Designing a minibinder against a BrnT family toxin

The starting design was a helical minibinder of 94 residues, with its third and fourth helices laid across the strands of a BrnT family toxin from Rhizobiaceae. Every structure and binding outcome described here was computed, not measured.

Target sequence: MRIVFDEIKRRSNIQKHGYDFDLIEHSFFVAARIFEAKQGRKVAIGPIGPNLISVIFVPLGREGLSVLSMRRASKKERRAYGIV

Starting binder: SAEEEFVKAVEKIKKKLKKVVKDKKIVKKIIKYLKEQDFGKAYDLVEKVIKEMKFSKKEKKILYKAEDDIVWLMVLVGSGKLKNIKEVVKKIKN

In silico complex, binder last:
Amino acid sequence: MRIVFDEIKRRSNIQKHGYDFDLIEHSFFVAARIFEAKQGRKVAIGPIGPNLISVIFVPLGREGLSVLSMRRASKKERRAYGIV
Amino acid sequence: SAEEEFVKAVEKIKKKLKKVVKDKKIVKKIIKYLKEQDFGKAYDLVEKVIKEMKFSKKEKKILYKAEDDIVWLMVLVGSGKLKNIKEVVKKIKN
């Protein structure tokens, strides 16, 4: 599996949310709960270290994905993940 | 119900956007995208607004919360619990 992203989006996400896309490992997606909205975008919710993290991504074929956003999971997202 | 949660979330987004975004046409366009479940375009337009217009730190925080609500809509729709979306979106005004 290849995790790719736009460098401009990576830098913007650090400024906006404080999270670097480089922190995302393949294991995050294996353990995450995945929610598929219509029109191609997906939300993966799962732990990275002590935090529950929400990652917005688009699949790229069978073996890749493109990360669009990464932030701490909201209260509602944590509930959907099943912690609350 | 999931349909009630969808309407509530869209109305929260609209309220937040109207509070800080003066251009009413932009707000209407974002809400139209949400009603069409085009959450990517809605999110991207909010991002464009944040980037291209000048907002205070407090106003940006409100806009970021609106984006969180859009992501919640993606999760809600992705849960598969919405059954009557056509009728639900008729209740939402721009």
């Amino acid at each position: 599996m290849r995790i790719v992203f736009d460098e401009i989006k990576r830098r913007s996400n650090i400024q906006k949310h404080g999270y670097d896309f480089d922190l995302i490992e393949h294991s995050f997606f294996v353990a995450a709960r995945i929610f598929e909205a219509k029109q191609g975008r997906k939300v993966a919710i799962g732990p990275i270290g002590p935090n529950l993290i929400s990652v917005i991504f688009v699949p790229l074929g069978r073996e890749g994905l493109s990360v669009l956003s990464m932030r701490r999971a909201s209260k509602k997202e944590r509930r959907a993940y099943g912690i609350v | 119900s999931a349909e009630e949660e969808f309407v509530k979330a869209v109305e929260k987004i609209k309220k937040k956007l109207k509070k800080v975004v003066k251009d009413k046409k932009i707000v209407k366009k974002i809400i139209k995208y949400l009603k069409e479940q085009d959450f990517g375009k809605a999110y991207d337009l909010v991002e464009k607004v944040i980037k291209e217009m000048k907002f205070s730190k407090k106003e940006k925080k409100i806009l970021y919360k609106a984006e969180d609500d859009i992501v919640w809509l993606m999760v809600l729709v992705g849960s598969g619990k919405l059954k009557n979306i056509k009728e639900v979106v008729k209740k939402i005004k721009n």

The binder's fourth helix rested V71, M74 and V75 on a mostly hydrophobic patch made of the target's F35, A37, V43 and I56. Around it, acidic binder residues formed salt bridges with the target's K16, R41 and R71. Each candidate below made replacements in the current lead, the best design up to that point.

The first candidate combined Q37E and V71Q. The binder's Q37 had grazed the target's K38 and Q39, while V71 had sat against V43, I56 and R71. There was reason to expect much stronger binding, and this became the current lead. The new E37 formed a salt bridge with the target's K38, and Q71 hydrogen-bonded to S54, R71 and E77 while still touching I56. Glutamine probably satisfied polar groups that valine could only cover, though the two replacements were never tried separately.

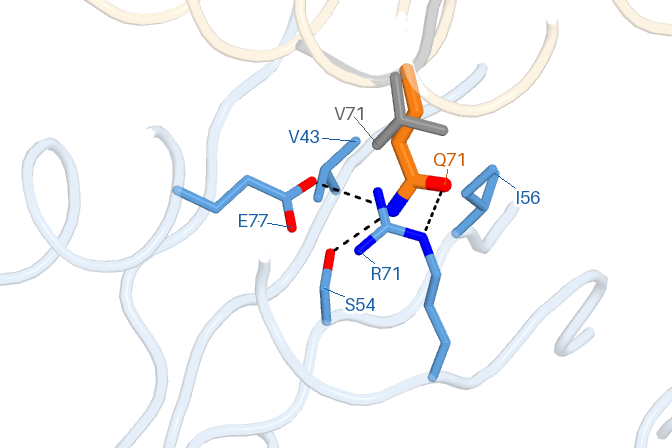
V71Q among the target's V43, S54, I56, R71 and E77, with the old side chain gray, the new one orange and target residues blue. Only one of the repeated predictions is pictured each time, with dashes for its possible hydrogen bonds; the text follows the consensus of the predictions, so the two can differ.

D38K reversed the charge of a binder loop residue that had only brushed the target's Q39. The predicted association seemed to hold, and the lead stayed as it was. The lysine leaned on Q39, a neutral partner that presumably had little preference for either charge.

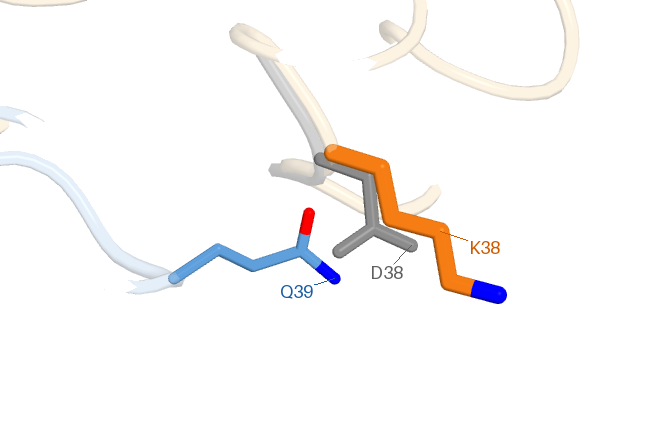
D38K beside the target's Q39.

W72Y changed a binder tryptophan that had lain against the target's K76 and E77. Compared with the current lead, it produced looser predicted binding. Tyrosine kept the contact with K76 but not E77, and the binder's Q71 also lost its hydrogen bond to E77. The larger ring may have helped hold this corner together.

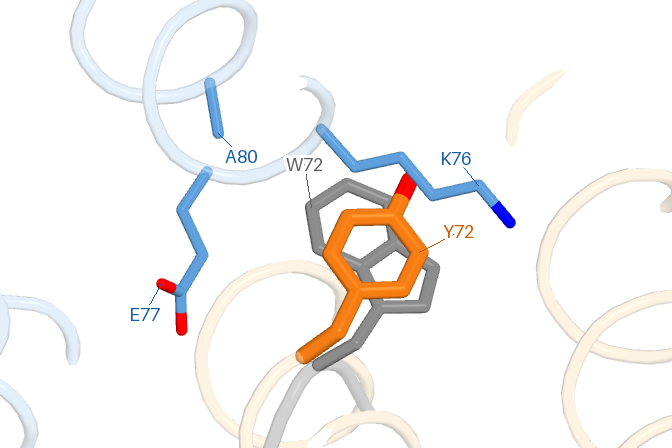
W72Y with the target's K76, E77 and A80.

Y64E put an acid where the binder's tyrosine had rested on the target's K16. In the model, the binder appeared to bind just as tightly. Glutamate touched K16 without forming a salt bridge, perhaps because the binder's E47 and E67 already paired with that lysine.

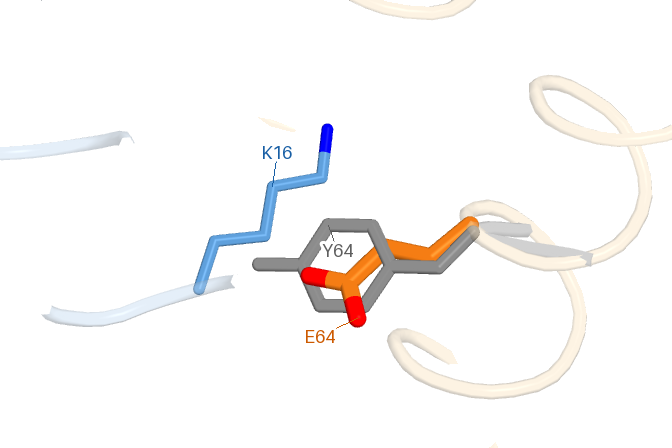
Y64E next to the target's K16.

Y64F took only the hydroxyl off the same tyrosine beside the target's K16. The prediction was no change from the current lead. The ring still met K16, although the binder's E37 lost its salt bridge elsewhere. Position 64 seemed to need neither hydroxyl nor ring, and neither replacement was kept.

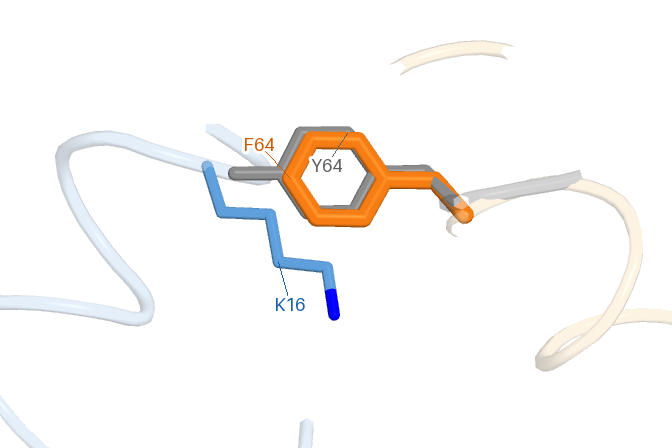
Y64F next to the target's K16.

V75Y and G78W came together on the binder's fourth helix. V75 had nestled against the target's F35, V43 and I45, and G78 had skimmed F35, E36 and A37. Carrying both, the binder formed a far weaker predicted interaction than the lead. No reliable bound arrangement emerged. Either large ring might have crowded the helix off the target's strands.

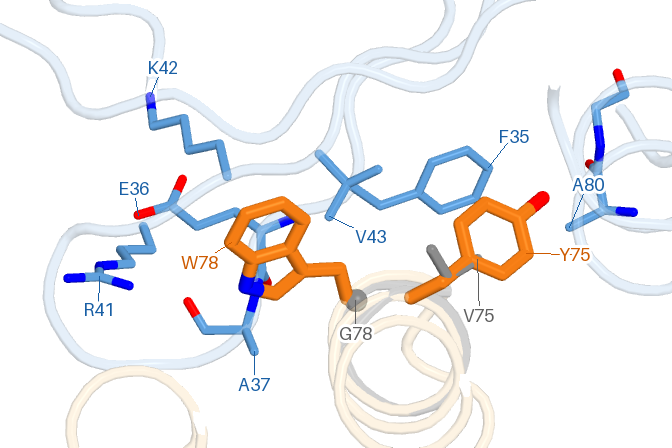
V75Y and G78W laid onto the earlier design's pose, near target residues including F35, E36, A37 and V43.

E47F replaced a binder glutamate that had made a salt bridge with the target's K16. There was reason to expect weaker binding. The phenylalanine met the target's K9 instead, and while the binder's Y43 gained a hydrogen bond to S69, its Q71 lost the one to E77. A bulky, nonpolar ring may have shifted the fit along this charged edge.

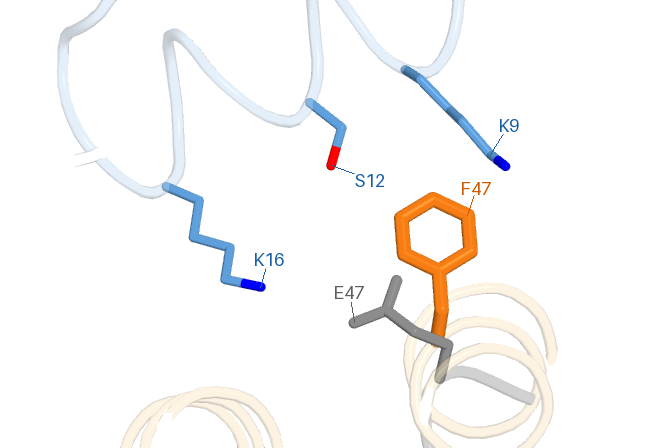
E47F with the target's K9, S12 and K16.

D38K returned alongside D69E. The binder's D38 had lightly touched the target's Q39, and D69 had had no steady partner. Again the modelled association seemed to hold, so neither was carried forward. The lysine only grazed Q39, while the longer E69 reached the target's K76. That salt bridge brought no evident gain, possibly because exposed charges are already well served by water.

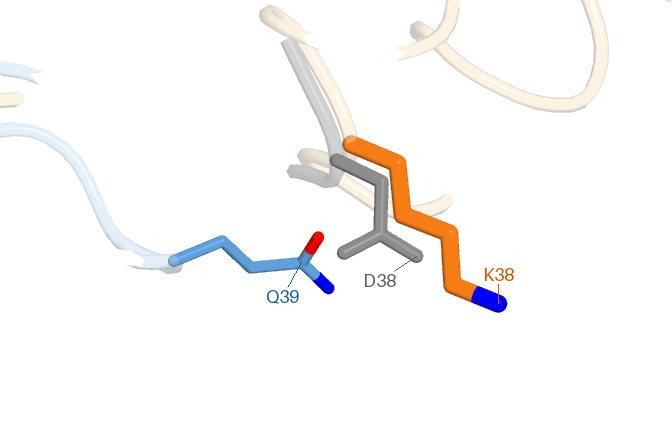
D38K, from the paired candidate, beside the target's Q39.

G40P changed a glycine near the start of the binder's third helix, which had scarcely reached the target's R41. It produced far tighter predicted binding and became the current lead. Proline fitted against the target's A37, K38, Q39 and R41. Nearby, the binder's E36 gained a backbone hydrogen bond to K38 and its D38 hydrogen-bonded to Q39, while E37 lost its hold on K38 and F39 left A37. Proline suits the first turn of a helix, and it probably both filled a gap and steadied the adjoining loop.

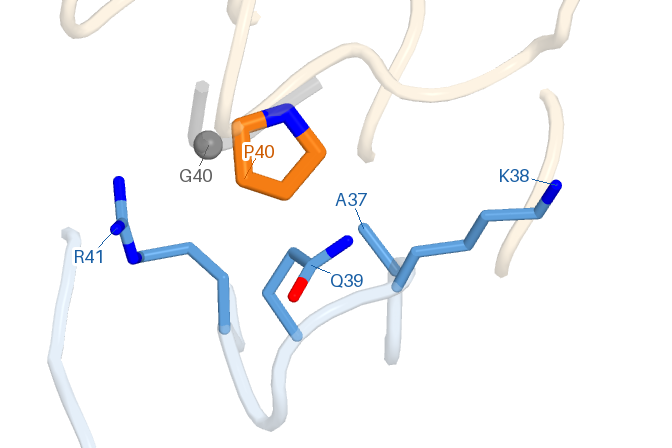
G40P with the target's A37, K38, Q39 and R41.

V75A and G78N altered the binder valine that lay on the target's F35, V43 and I45, and the glycine just touching F35 and E36. The binder appeared to bind far less tightly in the prediction, which offered no trustworthy placement. Alanine may have left the hydrophobic patch underfilled, or asparagine may have lacked room.

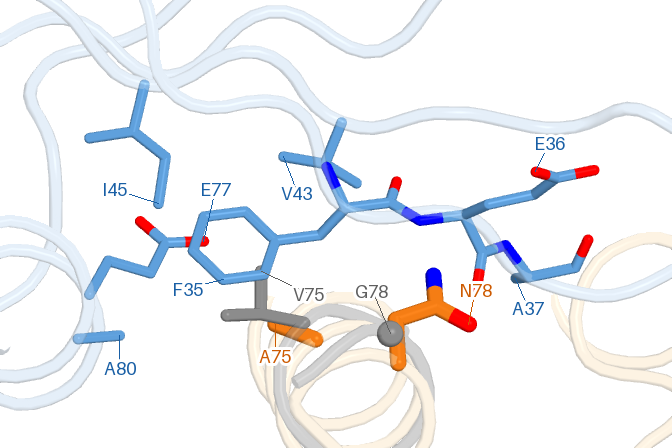
V75A and G78N laid onto the earlier design's pose, near target residues including F35, E36, V43 and I45.

E47Q removed the charge from the binder's salt bridge with the target's K16. This came out as no predicted change, and the lead was retained. Glutamine made only faint contact with K16, so that bridge looked dispensable. The earlier loss with phenylalanine more likely reflected its bulk or nonpolar character.

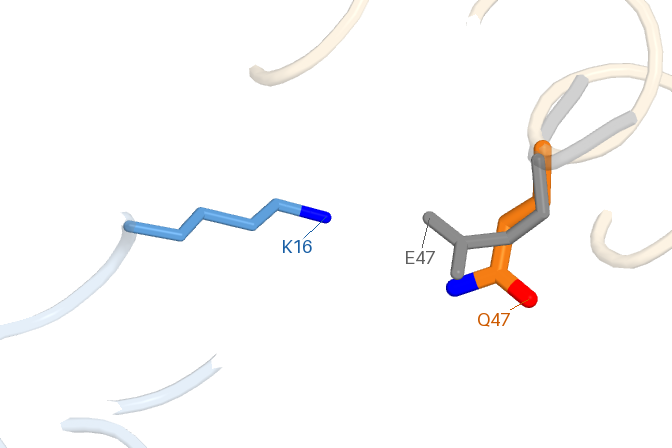
E47Q near the target's K16.

K41S shortened a binder lysine that had leaned on the target's Q39. The resulting interaction was predicted to match the current lead's, and the replacement was not kept. Serine hydrogen-bonded to Q39, perhaps offsetting contacts lost by the binder's D38 and V77.

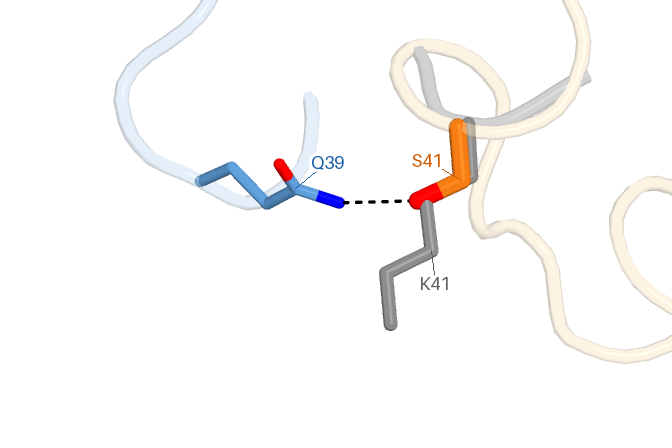
K41S beside the target's Q39.

G78F, on its own, put a ring where the binder's glycine had skimmed the target's F35 and E36. There was reason to expect much weaker binding. The binder could not be placed with confidence, suggesting that the helix passed too close here to admit a large side chain. Crowding at 78 could also account for both earlier pairs, leaving the effect of changing V75 unresolved.

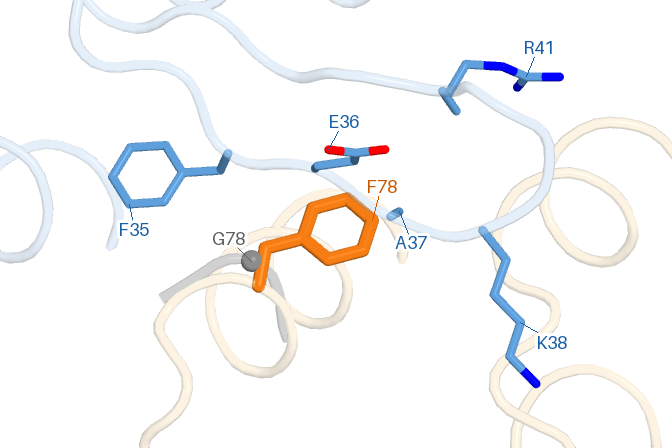
G78F laid onto the earlier design's pose, with the target's F35, E36, A37, K38 and R41.

E67Q was paired with M74L. The binder's E67 had formed a salt bridge with the target's K16, and M74 had stretched across A37, R41 and V43. The predicted association seemed to deteriorate sharply. Q67 made a hydrogen bond to K16, and L74 touched E36 and V43 but not A37 or R41. The binder's P40 also slipped off A37. The lost charge or leucine's branched shape could have been responsible.

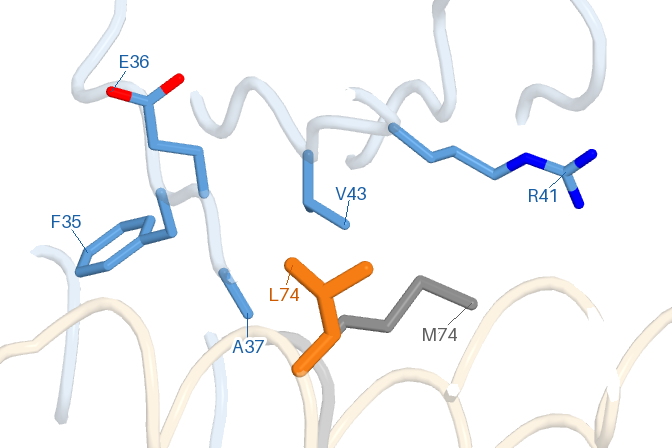
M74L with the target's F35, E36, A37, R41 and V43.

D38W came with E67K. The binder's D38 had touched the target's K38 and hydrogen-bonded to Q39, while E67 had paired with K16. Together they produced far looser predicted binding. Tryptophan kept only a contact with Q39, and K67 brought a positive charge close to K16. The binder's E37 regained its salt bridge, but P40 lost A37 and K38. Repulsion and a disturbed loop were both plausible causes.

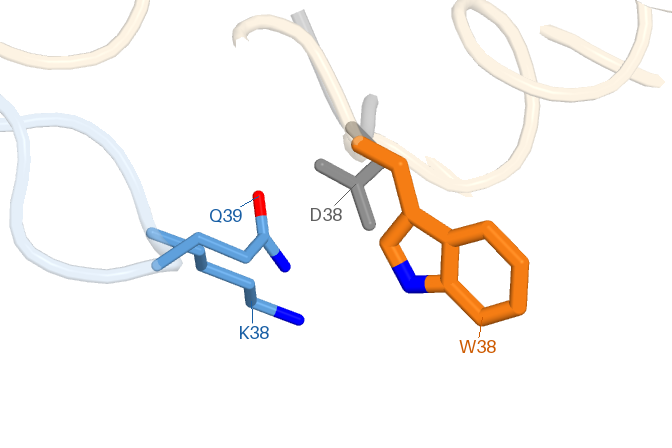
D38W with the target's K38 and Q39.

E47W and Q71W replaced the binder glutamate paired with the target's K16 and the glutamine bonded to S54, R71 and E77. In the model, the binder appeared to bind much less tightly, with no dependable pose. Tryptophan at 71 could hardly have reproduced glutamine's hydrogen bonds, but a ring at 47 had already been unfavorable, so either may have contributed.

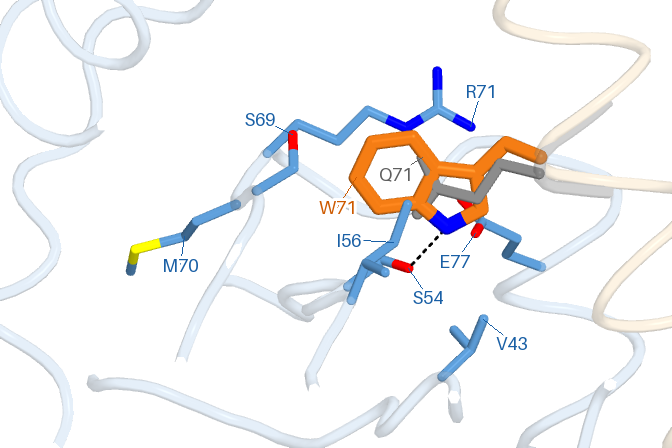
Q71W among target residues including V43, S54, I56, R71 and E77.

The best design overall was the G40P candidate, which also carried Q37E and V71Q. It had a confidently modelled interface and was predicted to bind far better than the start.

Final binder: SAEEEFVKAVEKIKKKLKKVVKDKKIVKKIIKYLKEEDFPKAYDLVEKVIKEMKFSKKEKKILYKAEDDIQWLMVLVGSGKLKNIKEVVKKIKN

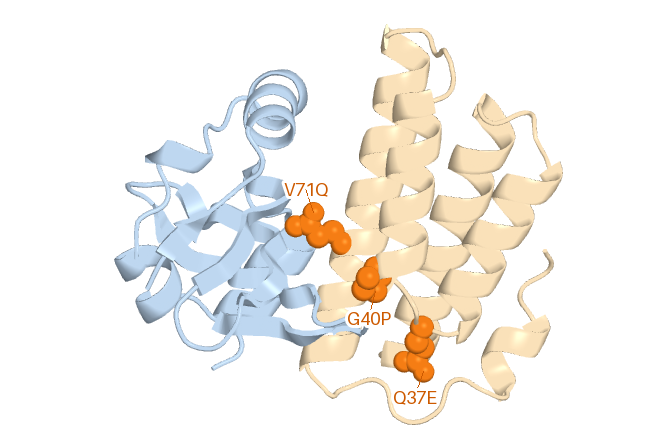
The final complex, with the target pale blue, the binder pale orange and side chains that differ from the start as orange spheres.

For this target, the predictions favor a binder with proline at 40 against the target's A37 to R41, and tryptophan at 72 beside K76. They support keeping glutamine at 71 for the polar S54, R71 and E77, and hydrophobic M74 and V75 over A37, F35 and V43, though none of these three was changed alone. The best model also retained acids at binder positions 44, 67 and 68, facing the target's R41, K16 and R71. Binder positions 41 and 64 looked more forgiving, and 47 accepted a neutral polar side chain. The predictions argue against a ring at 47, more tentatively against a positive charge near the target's K16, and most clearly against bulk at 78, where glycine appeared to let the helix lie close.